Engineer: The target is a bacterial DUF1971 domain-containing protein: MNSLPDHVQQYSTSPVFTEETVPKGLLKNHNTKSGVWGLICVSEGELEYTIEDKEVHILNPNKKGVVEPEIKHHIKPLGSVSFYIKFFK

The starting binder is a nanobody, numbered sequentially along its chain: QVQLQESGGGLVQAGGSLRLSCAASGNINDDWVLGWYRQAPGKEREFVAGIYLTATKSADSVKGRFTISRDNAKNTVYLQMNSLKPEDTAVYYCAAFDPSEFYQYWGQGTQVTVSS

Predicted starting complex, target first:
Amino acid sequence: MNSLPDHVQQYSTSPVFTEETVPKGLLKNHNTKSGVWGLICVSEGELEYTIEDKEVHILNPNKKGVVEPEIKHHIKPLGSVSFYIKFFK
Amino acid sequence: QVQLQESGGGLVQAGGSLRLSCAASGNINDDWVLGWYRQAPGKEREFVAGIYLTATKSADSVKGRFTISRDNAKNTVYLQMNSLKPEDTAVYYCAAFDPSEFYQYWGQGTQVTVSS
């Protein structure tokens, strides 16, 4: 996965999600809006982050997930997990 | 495009109660995550409470005092604030996260002032 570009700025952050509160839309392949980057931050546990047809990453408190604009991706909790997303544009 | 409009803020004495409302205009469905944040003078905006379907979560500083709820028929989210303290004084913002677009919308905020 690519790094966040130096020119984007954080404009928002999601609520904290758990394996019980993660929105269904994040568990299915979906695209981000044009020009919007995400940073998936895991506070506790593990999260599988899949970039369709390219990469699979296991995220944890020491490994964040970078979500590029317009890529198809989804996530999957791997047991108990707590995470949130920072949004940049 | 979704717009969020908060209401119900105001001045209240410590120990009192207040109910905030946030009406959403536009297409919001039950997979959106709705929430409340607050920003006190000189501080960063902080999470207060969130709701997804029937599941809720609150910040430790407000647990047992604040309750978030949602009325899907009215496209509205509420924050019931009880046992208010001067430390709860802040601008309260409604937020809505669209997971299909990976995007968060914000309201303009409503002032809550708790006098001692």

Analyst: Every structure and binding outcome here is computed, and none is measured.

Engineer: Round 1 makes p.Tyr52Ser, p.Pro99Leu and p.Phe102Tyr in the binder. Tyr52 lies along target Thr21 to Lys24, Pro99 meets target Pro23, Gly25 and Leu26, and Phe102 nestles among target residues including Leu26, Ile85 and Phe87. What happens?

Analyst: The variant ranks lower, so the starting design remains the current lead. No reliable pose emerges to show which substitution is responsible.

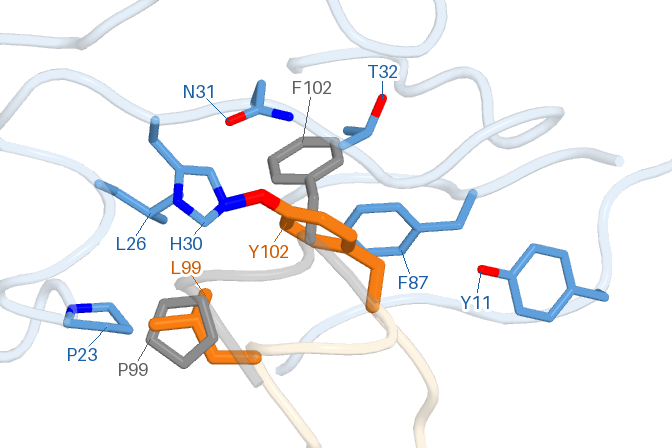
Binder p.Phe102Tyr and p.Pro99Leu near target Pro23, Leu26 and Phe87, with old side chains gray, new ones orange and target residues blue. These views use one predicted model apiece and draw its polar contacts as dashes; a bond that most other predictions lack is treated as absent in the text.

Engineer: Round 2 tries p.Phe102Asp alone, replacing that CDR3 ring beside target Leu26, Ile85 and Phe87 with an acid.

Analyst: It is predicted to strengthen binding greatly and becomes the current lead. Asp102 still touches target Phe87 and hydrogen-bonds to target His30. Binder Phe97 trades target Leu26 for Ser14, and binder Glu101 stops packing against target Lys33. A short hydrogen-bond acceptor probably suits this spot better than a bulky ring, despite touching less surface.

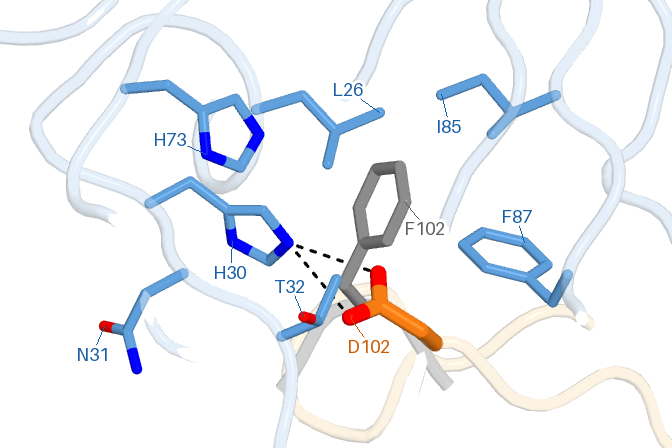
Binder p.Phe102Asp with target Leu26, His30 and Phe87.

Engineer: Round 3 adds p.Val33Ile, p.Tyr52Arg and p.Phe97Gln. Val33 and Phe97 both rest against target Pro15 and Phe17, while Tyr52 hydrogen-bonds to the backbone of target Lys24.

Analyst: By the model, this variant is far less likely to bind. Its placement is uncertain, but polar replacements for two aromatic rings may undermine nonpolar packing.

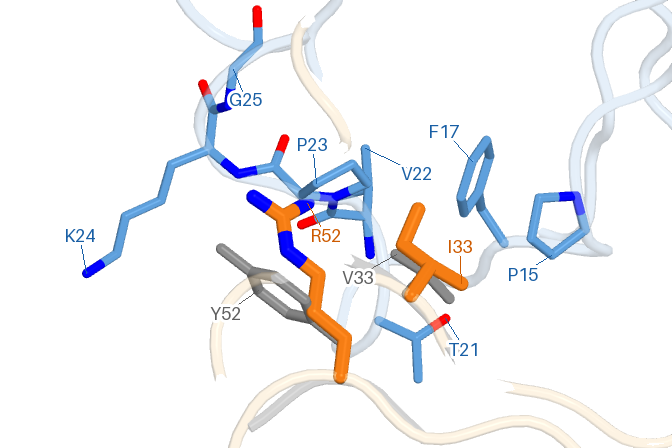
Binder p.Tyr52Arg and p.Val33Ile, overlaid on the earlier pose, with target Phe17, Pro23 and Lys24.

Engineer: Round 4 combines p.Val33Ile, p.Asp102Ser and p.Tyr103Gln. Val33 contacts target Pro15, Phe17 and Pro23, Asp102 bonds to target His30, and Tyr103 grazes target Tyr11.

Analyst: These are predicted to destabilize the complex severely. The pose shifts: Ile33 lacks the target Pro15 contact, Ser102 makes a backbone hydrogen bond to target Ser12, and Gln103 only skims the surface. Other contacts appear, but the bond to target His30 goes, and binder Asp31 lets go of target Pro23 and Lys24. Those losses plausibly outweigh the gains.

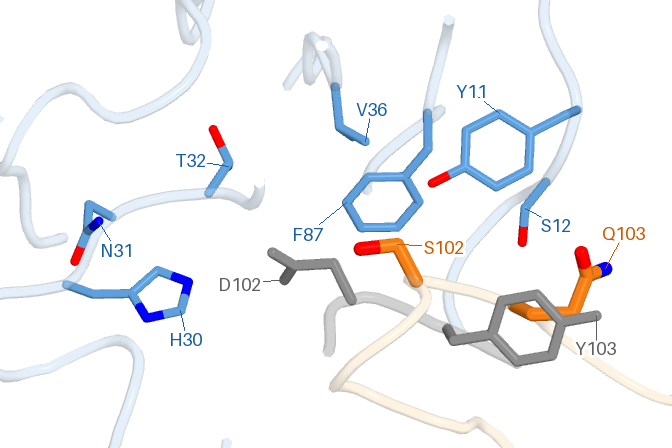
Binder p.Asp102Ser and p.Tyr103Gln with target Tyr11, Ser12 and His30.

Engineer: What about p.Tyr52Asp, p.Phe97Arg and p.Tyr103His in round 5? Tyr52 covers target Thr21 to Pro23, Phe97 meets target Phe17 and Phe87, and Tyr103 brushes target Tyr11.

Analyst: The design ranks far lower and has no dependable pose. Burying charges against largely nonpolar surfaces could be costly, since they must shed water.

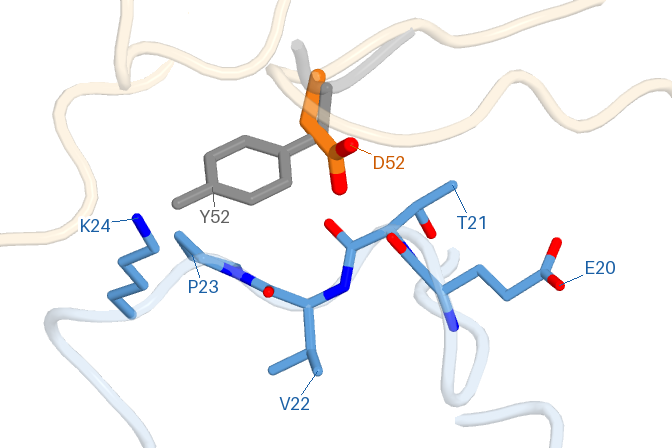
Binder p.Tyr52Asp, overlaid on the earlier pose, with target Glu20 to Lys24.

Engineer: Round 6 brings p.Asp31Asn, p.Tyr52Ile and p.Pro99Asn. All three old residues touch target Pro23, and Asp31 in CDR1 hydrogen-bonds to the backbone of target Lys24 and Gly25.

Analyst: Binding is predicted to weaken sharply, and the new contacts cannot be trusted. Those target backbone groups begin a helix, where an aspartate is often favorable, so losing the charge may matter. The other substitutions could equally be responsible.

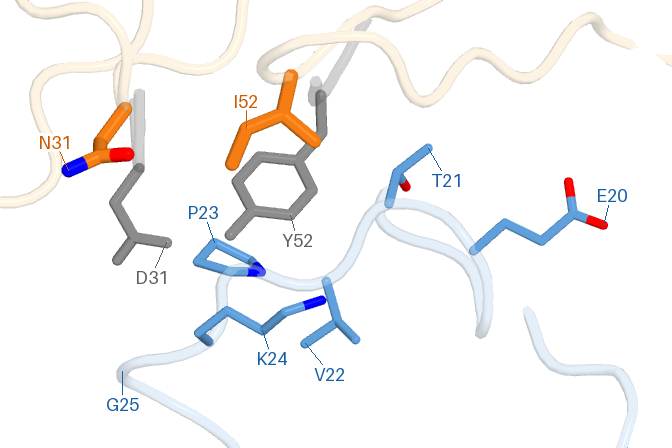
Binder p.Tyr52Ile and p.Asp31Asn with target Pro23, Lys24 and Gly25.

Engineer: Round 7 is p.Phe97Ser alone. This CDR3 ring sits against target Ser14, Pro15, Phe17 and Phe87.

Analyst: That one substitution is predicted to destabilize the complex greatly. The binder finds no clear placement, probably because a small, polar serine cannot cover the target's aromatic patch.

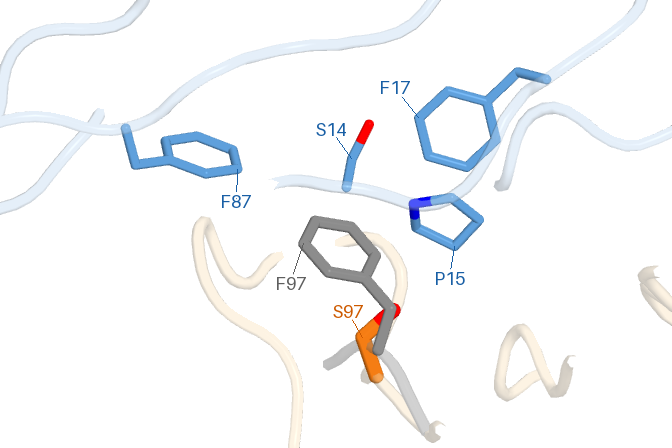
Binder p.Phe97Ser, overlaid on the earlier pose, with target Pro15, Phe17 and Phe87.

Engineer: How does p.Tyr103His fare in round 8? The CDR3 tyrosine only just reaches target Tyr11.

Analyst: It ranks about level, so the current lead stays. His103 lightly touches target Ser12, apparently exchanging one marginal contact for another.

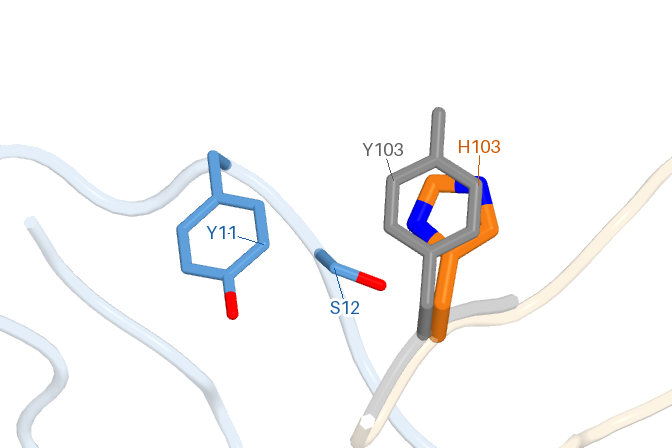
Binder p.Tyr103His with target Tyr11 and Ser12.

Engineer: Round 9 groups p.Leu53Glu, p.Ser100Glu and p.Tyr103His. Neither Leu53 in CDR2 nor Ser100 in CDR3 has a consistent partner, and Tyr103 grazes target Tyr11.

Analyst: Predicted binding is essentially unchanged. Glu53 forms a salt bridge with target Lys24, Glu100 brushes target His30 and Lys33, and His103 has no lasting contact. Binder Phe47 and Lys57 lose target Val16 and Thr18 respectively, which may offset any gain.

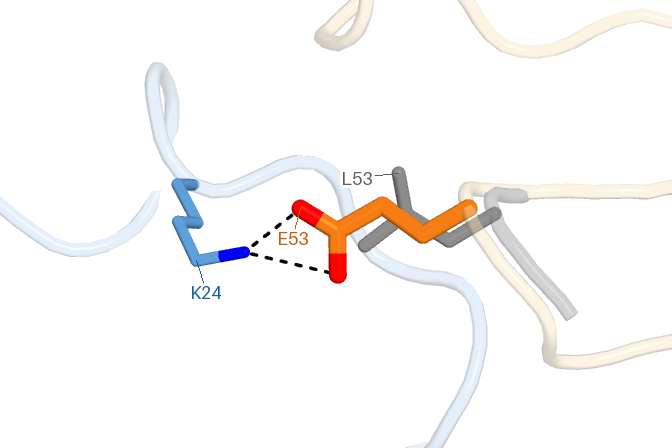
Binder p.Leu53Glu with target Lys24.

Engineer: Round 10 isolates p.Leu53Glu, at that leucine with no regular hold on the target.

Analyst: By the model, it is about as likely to bind, and it is not kept. The salt bridge to target Lys24 forms again. An exposed ion pair competes with water, which may explain why it adds so little.

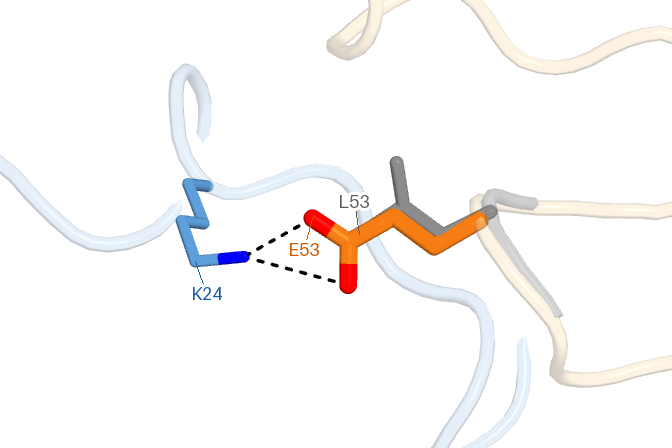
Binder p.Leu53Glu beside target Lys24.

Engineer: Round 11 makes p.Ala55Tyr, p.Tyr103Ile and p.Gln104Leu. Ala55 contacts target Glu20, Tyr103 skims target Tyr11, and Gln104 leans on target Pro15.

Analyst: The set is predicted to weaken binding. Tyr55 retains target Glu20 and Leu104 reaches target Thr13 as well as Pro15, while Ile103 has no steady partner. Binder Asp31 loses its packing with target Pro23 and Lys24, and binder Pro99 loses target Leu26, so the cost may arise away from the substitutions.

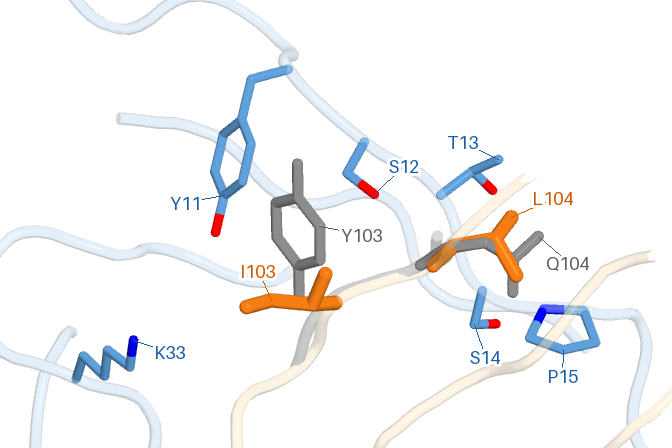
Binder p.Gln104Leu and p.Tyr103Ile with target Tyr11, Thr13 and Pro15.

Engineer: Round 12 tries p.Tyr52His, p.Pro99Ala and p.Tyr103Trp. Tyr52 spans target Thr21 to Lys24, Pro99 touches target Pro23 and Leu26, and Tyr103 brushes target Tyr11.

Analyst: The ranking hardly moves, and the current lead stands. His52 keeps target Thr21 and Pro23 but lacks the Val22 contact and Lys24 hydrogen bond. Ala99 preserves proline's partners, and Trp103 settles against target Tyr11. A ring at 52 and a small nonpolar residue at 99 may suffice, though gains and losses could be cancelling.

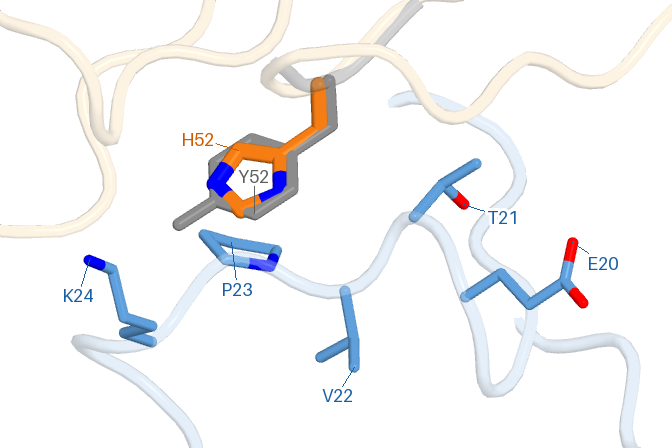
Binder p.Tyr52His with target Glu20 to Lys24.

Engineer: Round 13 combines p.Asp31Arg, p.Lys57Leu and p.Phe97Ile. Asp31 bonds to the target backbone at Lys24 and Gly25, Lys57 meets target Thr18, and Phe97 adjoins target Phe17 and Phe87.

Analyst: This ranks far lower, with no convincing pose. Arginine might be repelled by target Lys24, and branched isoleucine might fit poorly in place of a flat ring, but the effects cannot be separated.

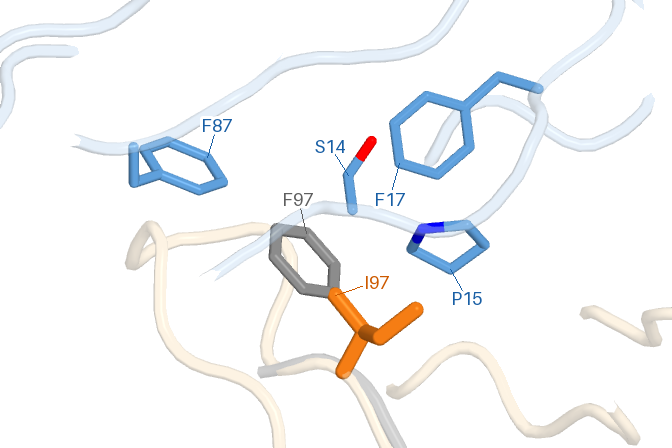
Binder p.Phe97Ile, overlaid on the earlier pose, with target Pro15, Phe17 and Phe87.

Engineer: In round 14, p.Phe97Gly removes the side chain facing target Ser14, Pro15, Phe17 and Phe87. What follows?

Analyst: The model makes binding far less likely and leaves the pose unresolved. Glycine adds no polar side chain, so together with the serine result, this suggests that the missing ring is the problem.

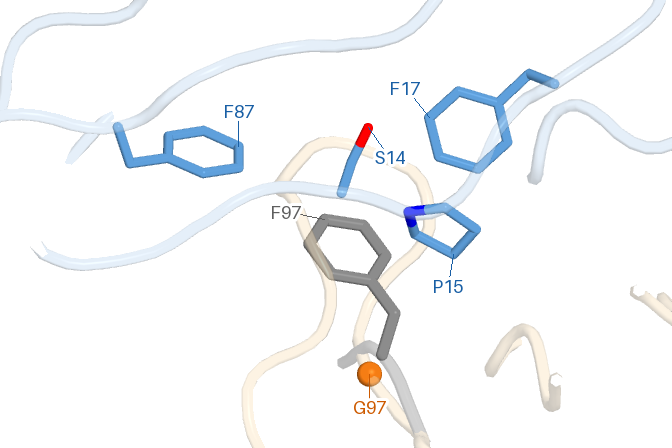
Binder p.Phe97Gly, overlaid on the earlier pose, with target Ser14, Phe17 and Phe87.

Engineer: Round 15 has p.Lys57Arg, p.Phe97Leu and p.Asp102Asn. Lys57 touches target Thr18, Phe97 covers target Phe17 and Phe87, and Asp102 bonds to target His30.

Analyst: Although chemically conservative, they are predicted to weaken binding greatly. No trustworthy contacts remain to inspect. Leucine may be a poor substitute for an aromatic face, or binder position 102 may need its charge.

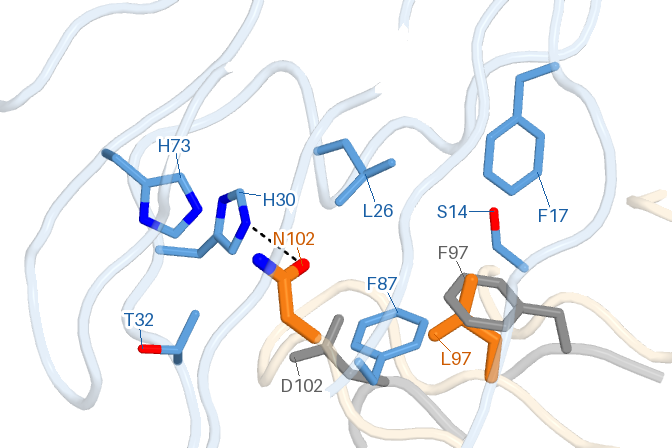
Binder p.Asp102Asn and p.Phe97Leu with target Phe17, His30 and Phe87.

Engineer: Round 16 uses p.Phe97Tyr, p.Tyr103Ser and p.Gln104Phe. Phe97 and Gln104 share target Pro15, while Tyr103 grazes target Tyr11.

Analyst: The prediction is a strongly destabilized complex without a settled pose. Tyrosine's hydroxyl may not fit the nonpolar patch, though either accompanying substitution could contribute.

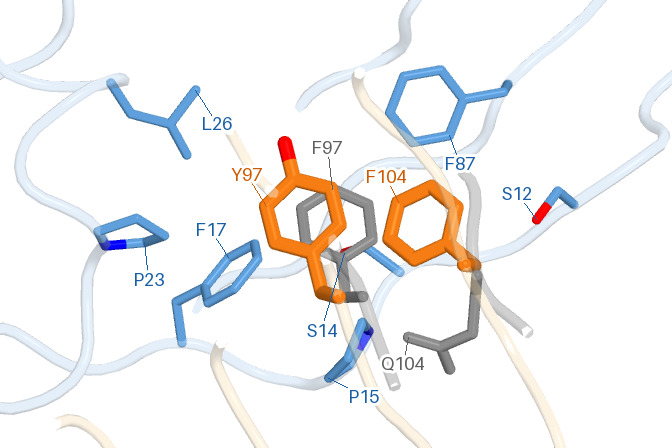
Binder p.Phe97Tyr and p.Gln104Phe with target Pro15, Phe17 and Phe87.

Engineer: Round 17 brings p.Trp32Asn, p.Ser100Glu and p.Tyr103His. Trp32 in CDR1 and Ser100 have no consistent target contact, and Tyr103 skims target Tyr11.

Analyst: The design ranks far higher and becomes the current lead. His103 rests against target Tyr11, Glu100 brushes target Lys33, and Asn32 has no steady partner. Binder Asp102 and Gln104 gain backbone hydrogen bonds to target Tyr11 and Ser12 respectively, while binder Phe47 loses target Val16.

CDR3 may now sit better along that target strand. The other two substitutions appear in round 9 without benefit, which hints at a role for p.Trp32Asn, but it is not tested alone and its contacts offer no explanation.

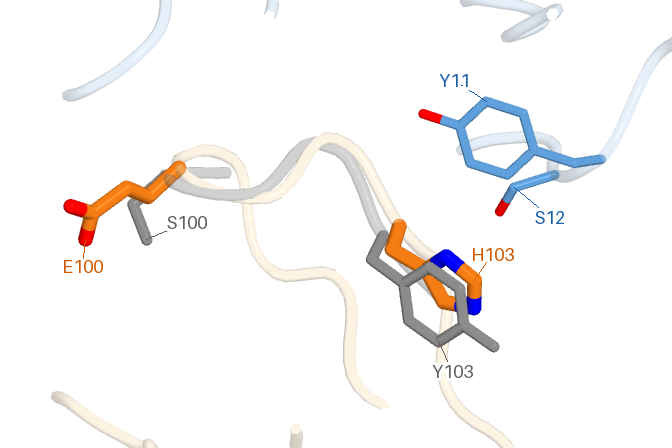
Binder p.Tyr103His and p.Ser100Glu with target Tyr11 and Ser12.

Engineer: Round 18 applies p.Val33Thr, p.His103Tyr and p.Gln104Phe. Val33 meets target Pro15, Phe17 and Pro23, His103 touches target Tyr11, and Gln104's backbone bonds to target Ser12.

Analyst: Binding is predicted to weaken markedly, a large setback, and none is kept. The pose is unreliable. Threonine may put a hydroxyl in a nonpolar site, but the CDR3 substitutions could also disturb the strand contacts.

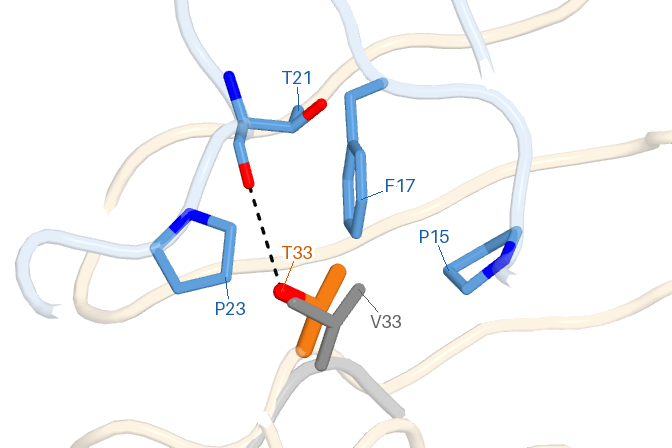
Binder p.Val33Thr with target Pro15, Phe17 and Pro23.

Engineer: Which design is best overall?

Analyst: The round 17 design, which ranks far higher than the start and carries p.Trp32Asn, p.Ser100Glu, p.Phe102Asp and p.Tyr103His: QVQLQESGGGLVQAGGSLRLSCAASGNINDDNVLGWYRQAPGKEREFVAGIYLTATKSADSVKGRFTISRDNAKNTVYLQMNSLKPEDTAVYYCAAFDPEEDHQYWGQGTQVTVSS

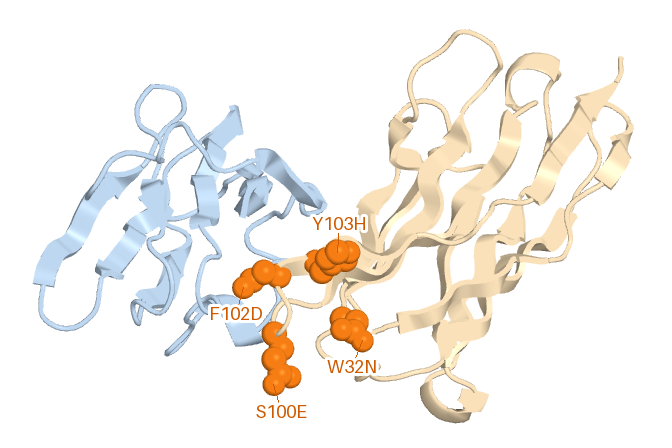
The final complex, with the target pale blue, the binder pale orange and side chains differing from the start as orange spheres.

Engineer: What does this target want from a binder?

Analyst: The predictions favor a nonpolar center, with binder Phe97 and Val33 against target Pro15, Phe17 and Pro23, and a short acid, binder Asp102, beside target His30. Single substitutions support Phe97 and Asp102 directly.

With less certainty, they favor binder Asp31 at the start of the target helix, a ring at binder position 52 over target Thr21 and Pro23, and a compact nonpolar residue at binder position 99 near target Leu26. Binder Asn32, Glu100 and His103 are favored as a set, with CDR3 backbone bonds to target Tyr11 and Ser12.

They argue against replacing binder Phe97, since every variant that does so ranks far lower, and against a bulky ring at binder position 102. An added salt bridge to target Lys24 brings no clear predicted benefit.